# Design review: a nanobody against PilH

The target was the probable type IV pilus response regulatory protein PilH from Gammaproteobacteria. All structures and binding outcomes described here were computational estimates, and none was measured.

Target sequence: MARILLIEDSPTDRAVFTQWLQKAGYEVLAVDNAEDGLKLAREQLPNLILMDVVLPGMSGFQATRALSRDEATRHIPVLIISTKNMEADRVWGMRQGATDYIVKPPREDELIARVNQLVG

Starting nanobody: EVQLVESGGRLVRTGGSLRLSCAASGFTFSINVMGWFRQAPGKEREVVAAIETDGDDTWHADFVKGRFTISRDNAKNTVYLQMNSLKPEDTAVYYCAAFVYYSRGRPTVLEDYWGQGTQVTVSS

The predicted pose of the binder on its target:
Amino acid sequence: MARILLIEDSPTDRAVFTQWLQKAGYEVLAVDNAEDGLKLAREQLPNLILMDVVLPGMSGFQATRALSRDEATRHIPVLIISTKNMEADRVWGMRQGATDYIVKPPREDELIARVNQLVG
Amino acid sequence: EVQLVESGGRLVRTGGSLRLSCAASGFTFSINVMGWFRQAPGKEREVVAAIETDGDDTWHADFVKGRFTISRDNAKNTVYLQMNSLKPEDTAVYYCAAFVYYSRGRPTVLEDYWGQGTQVTVSS
Repeated sequence: MARILLIEDSPTDRAVFTQWLQKAGYEVLAVDNAEDGLKLAREQLPNLILMDVVLPGMSGFQATRALSRDEATRHIPVLIISTKNMEADRVWGMRQGATDYIVKPPREDELIARVNQLVG
Repeated sequence: EVQLVESGGRLVRTGGSLRLSCAASGFTFSINVMGWFRQAPGKEREVVAAIETDGDDTWHADFVKGRFTISRDNAKNTVYLQMNSLKPEDTAVYYCAAFVYYSRGRPTVLEDYWGQGTQVTVSS
């Protein structure tokens, strides 16, 4: 069973995304801040990281950069999910090491299709 | 015994309004998020709305935005779905869900609980 690390501070987004991913057959590990997410990424070595950008403390862009620079985690694909919808935001996220970028709110089928592609 | 009990589903005409209720009981620990899902015949269950039980965070699906509003009664483990401007495509069984976070280790694990559903039918 593939394991997804979800880094998301919104309780309702976190619950909805977790429900979708579990329904699709994934094990989900969810945290509400980037600092805990970076620690869990190293400890648990998930198959995919879903990363919100707007987080308390360290931003999702900063966290994505940290993951890409850490030898233990840089192999793990990062899918950014963000309300930031400008092309420059997408370009910046990809430059931090993200593998893909989705603008919030995603549709269920859109999110699951992207996750399947990245895990698969 | 953990229970989620939906009520309020019935037949209404297009353009009508309806309020669904969901009472949660038997939980020995705090519910973090409650929500409404629906399943129309031949379709997959889909999220309609969700609400944080101890805060202000809410979610509404785009297809109901402006027409449906989730709310809660702080004194009673009960959530509501106010449904306005109903359309025939809103016809479905509506399910209440409760999401509970607990730790078996790190990270936090989400568990979900479901009611048995209440039928909403919107006639032309």

Residues are numbered sequentially along each chain, without an antibody numbering scheme.

The starting design lay along the target helix running from P11 to K23. At one end, binder V33 in CDR1 and A50 and E52 in CDR2 gathered around target P11 and T12, while binder D57 hydrogen-bonded to target S10 and T12. Farther along, binder V47 and W59 covered target V16 and W20, and binder F37 and F99 met target Q19. CDR3 reached across to target L29 on a neighboring strand and to D36 and L40 on the next helix.

## The target strand and the CDR2 face

The first candidate carried T108G in CDR3 and ranked far higher than the start. Threonine had only grazed target A30, whereas glycine formed a backbone-to-backbone hydrogen bond with it. Removing a side chain that branches close to the backbone may have helped the loop settle against the strand. Elsewhere, binder E44 no longer sat near the like-charged target E108, binder Y101 lost a hydrogen bond to the target A15 backbone, and binder R106 lost a salt bridge with target D36. This became the working design.

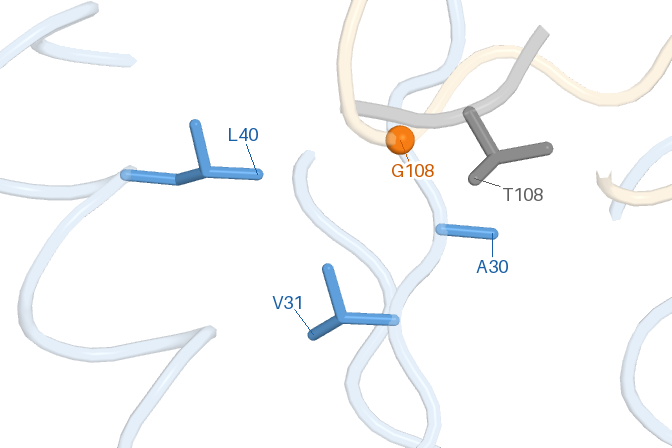
T108G beside target A30, V31 and L40, with the old side chain in gray, the new residue in orange and target residues in blue. Only one of the repeated predictions is pictured each time, with dashes for its possible hydrogen bonds; the description keeps to bonds found in a majority of the models.

Combining A50S and D57Q in CDR2 with G108Y put the next candidate far behind in the prediction. Binder A50 had rested on target T12, D57 had bonded to target S10 and T12, and G108 had paired with target A30. The variant could not be placed reliably on the target, so its contacts offered no explanation and no single mutation could be blamed. All were dropped.

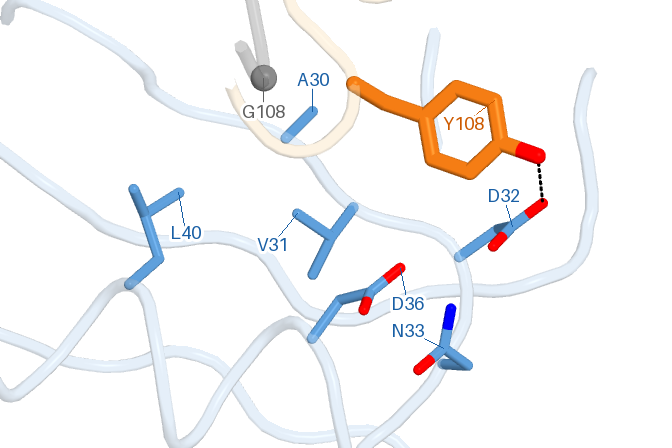
G108Y with target A30, V31, D32, N33, D36 and L40.

With T58Q and W59H, both in CDR2, the design ranked lower. Position 58 only brushed target T12 with either side chain. Histidine at 59 kept the contact with target V16 and added a hydrogen bond to D13, but lost the packing on W20. Binder L110 also gained contact with target A15. The smaller ring probably covered this hydrophobic patch less well, although the two mutations were not separated. Neither was kept.

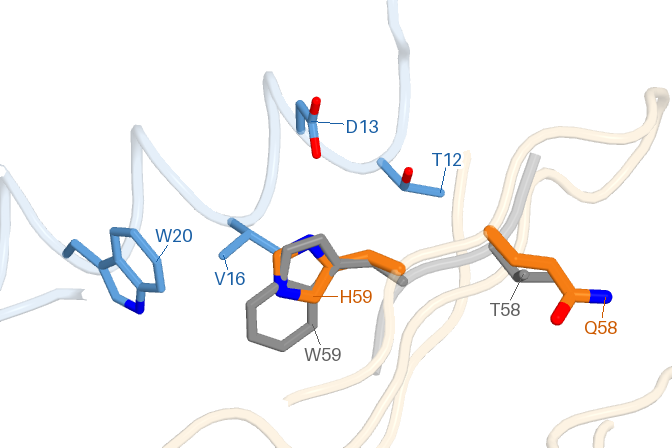
W59H and T58Q with target T12, D13, V16 and W20.

T58S paired with G108Q came out far behind the working design and was set aside. Serine stayed at the margin of target T12, glutamine preserved the backbone bond to target A30, and binder P107 gained packing on target L29. These contacts did not account for so large a drop.

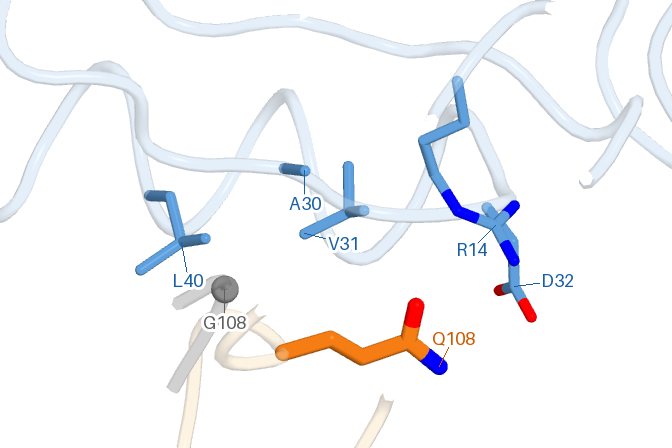
G108Q with target R14, A30, V31, D32 and L40.

## Side chains along the target helix

A candidate with Y101F and R106I in CDR3 ranked higher and became the working design. Tyrosine 101 had been making only glancing contact with target A30, while phenylalanine packed against target P11 and R14. Without its hydroxyl, the ring may have sat more easily against proline and the hydrocarbon part of arginine. Position 106 had no persistent target contact before or after, which pointed toward position 101 without isolating its effect.

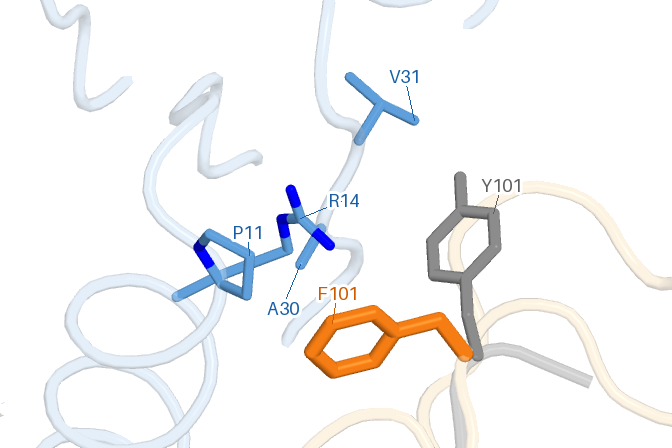
Y101F with target P11, R14, A30 and V31.

On its own, W59K ranked far lower. Lysine formed a salt bridge with target D13 and still touched V16, but neither it nor binder V47 now packed on target W20. Binder E44 also lost contact with target K23. As with histidine, a new polar bond appeared to be a poor exchange for tryptophan's broad nonpolar surface, and W59 stayed.

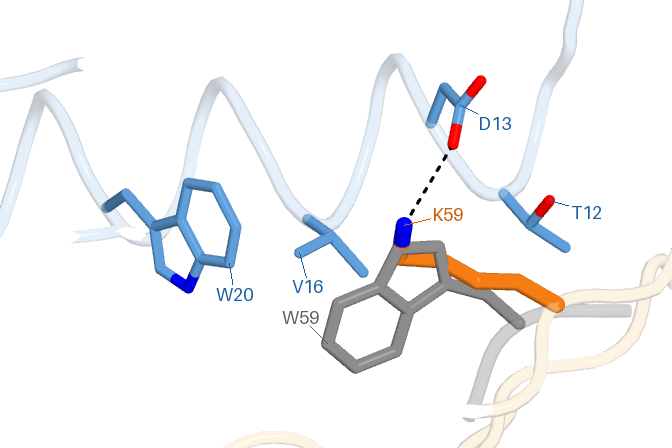
W59K with target T12, D13, V16 and W20.

The single mutation F101L came out behind in the prediction. Leucine kept target R14 but exchanged the contact with P11 for one with D32. A flat aromatic ring probably suited the helix surface better than a branched aliphatic group beside an acidic residue. F101 was retained.

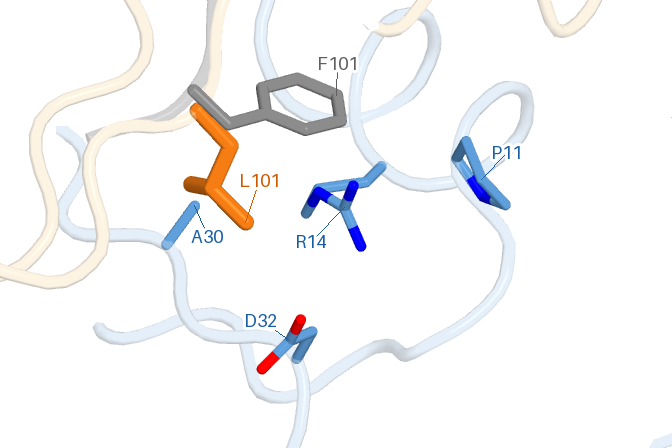
F101L with target P11, R14, A30 and D32.

## CDR3 between helix and strand

Three CDR3 mutations, F99L, P107A and G108L, together came out ahead in the prediction. Leucine 99 held target A15 but gave up Q19, and position 107 shifted from target L40 to L29. Leucine 108 kept the backbone bond to target A30 and added packing on R14 and A30 that glycine had not supplied.

The rest of the loop adjusted too. Binder F101 left target P11 and gained A15 and T18, and binder I106 reached target D36, while framework E44 lost target K23. The loop plausibly filled the space between helix and strand better, though the credit belonged to the set. All three entered the working design.

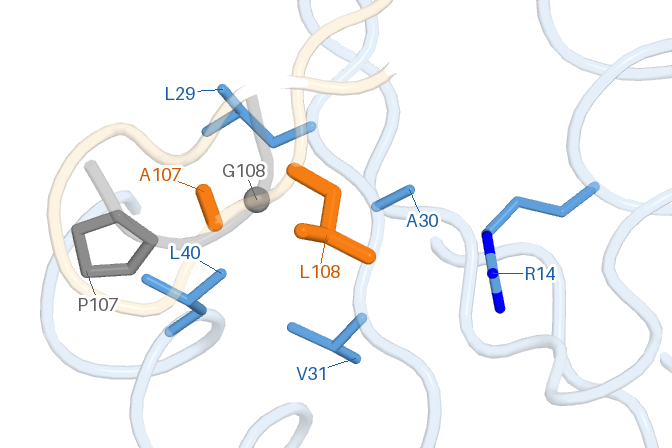
G108L and P107A with target R14, L29, A30, V31 and L40.

## CDR2 at the start of the helix

Introducing A50R left the design far behind in the prediction. Alanine had fitted against target T12. Arginine stretched along the helix, packing on target V16 and hydrogen-bonding to Q19 and the A15 backbone. Meanwhile binder V33 lost target A15, binder V47 lost target V16, and the backbone of binder R45 lost its bond to target K23. The long side chain seemed to disturb the seating of its neighbors, and alanine was kept.

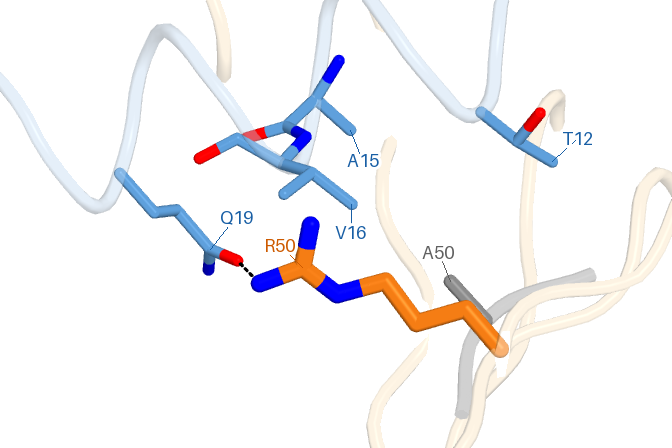
A50R with target T12, A15, V16 and Q19.

D57E ranked about level with the working design. Glutamate preserved the hydrogen bonds to target S10 and T12, including the one to the T12 backbone, while its packing moved from P11 to S10. Binder V33 and A50 lost their packing on target T12. Carboxylates generally suit the exposed backbone amides at the start of a helix, and either length appeared to serve. D57 remained in place.

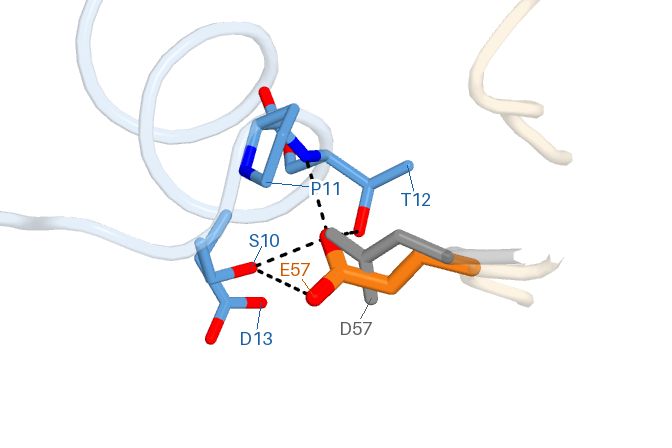
D57E with target S10, P11, T12 and D13.

## The strand edge and the flanking contacts

Back in CDR3, L108T ranked lower and was not adopted. Threonine kept the backbone pairing with target A30 and added another hydrogen bond to that backbone, but lost leucine's packing on R14 and A30. Binder F101 also lost target T18, and binder L110 lost target Q22. Threonine had now trailed both glycine and leucine, suggesting that it offered neither the flexibility of one nor the nonpolar reach of the other.

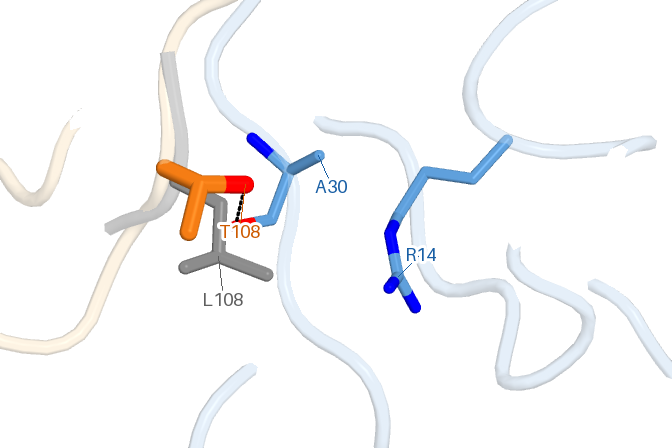
L108T with target R14 and A30.

At the next position, V109F came out behind in the prediction. Valine had only skimmed target V28 and L29. Phenylalanine packed on L29, but binder A107 lost that same contact and binder L110 lost target Q22. The ring may have displaced existing packing more than it added any, and V109 stayed.

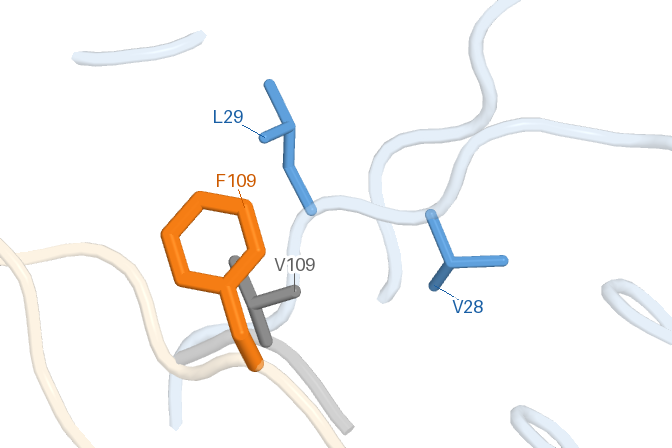
V109F with target V28 and L29.

The candidate combining D57R, R104G and L108I ranked far lower. Arginine 57 touched target S10 but made none of aspartate's hydrogen bonds, and glycine 104 removed a salt bridge with target E27. Isoleucine 108 kept leucine's contacts and extended to target V31 and D32. Binder F101 traded target T18 for P11, and binder D112 gained a bond to target Q19, while binder A50 and L99 lost target T12 and A15, respectively. The missing polar bonds were a likely cause, though no mutation was isolated. None was carried forward.

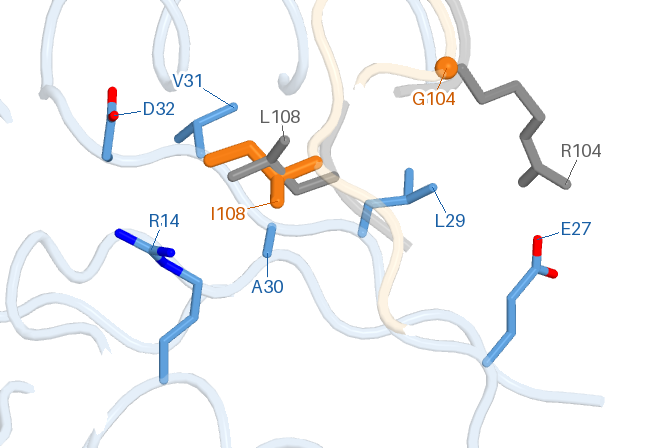
L108I and R104G with target R14, E27, L29, A30, V31 and D32.

E52D in CDR2, together with A107P, fell far behind in the prediction and was discarded. Binder E52 had lain against target P11, and binder A107 against target L29. No dependable pose emerged for the variant, so the effects of the shorter acid and the stiffer loop could not be told apart.

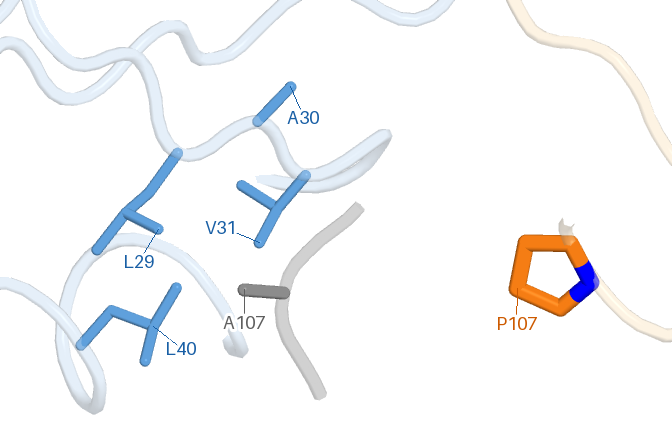
A107P laid onto the earlier design's pose, with target L29, A30, V31 and L40.

A107S alone ranked lower. Where alanine had packed on target L29, serine made only faint contact with L29, A30, V31 and L40, and binder L110 lost target Q22. A hydroxyl was probably a poor match for these nonpolar surroundings, and alanine was retained.

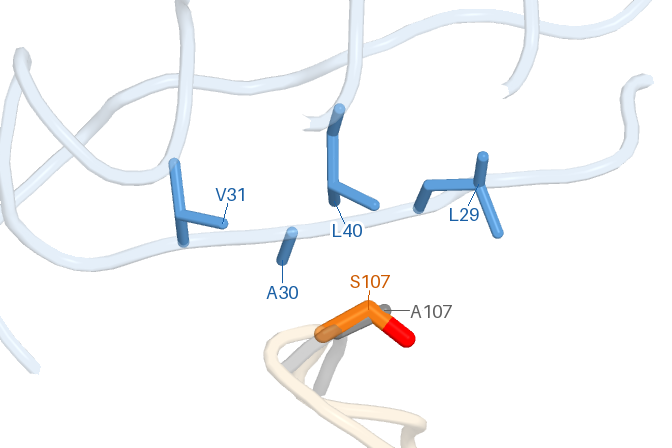
A107S with target L29, A30, V31 and L40.

## The whole interface

The best design overall differed from the start by F99L, Y101F, R106I, P107A and T108L, all in CDR3. It ranked far higher than the start, and its interface was predicted with confidence.

Final nanobody: EVQLVESGGRLVRTGGSLRLSCAASGFTFSINVMGWFRQAPGKEREVVAAIETDGDDTWHADFVKGRFTISRDNAKNTVYLQMNSLKPEDTAVYYCAALVFYSRGIALVLEDYWGQGTQVTVSS

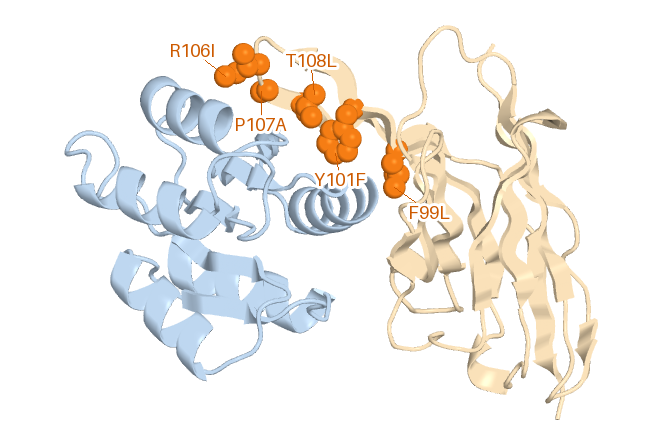
The final complex, with the target in pale blue, the binder in pale orange and the side chains that differ from the start as orange spheres.

Along the target helix, the predictions favored an acidic residue at binder position 57 for target S10 and T12, a small alanine at 50, and tryptophan at 59 beside V47 to cover target V16 and W20. Phenylalanine was preferred at binder 101, against target R14, A15 and T18. At the strand, they favored alanine at binder 107 on target L29 and leucine at 108, which combined packing with a backbone bond to target A30. Binder R104, I106 and L110 completed the modelled interface, though their individual value was not tested.

The predictions argued against arginine at 50, a large ring at 109, and the small polar serine at 107 or threonine at 108. Above all, new hydrogen bonds or salt bridges did not improve predicted binding when they came at the expense of existing nonpolar packing.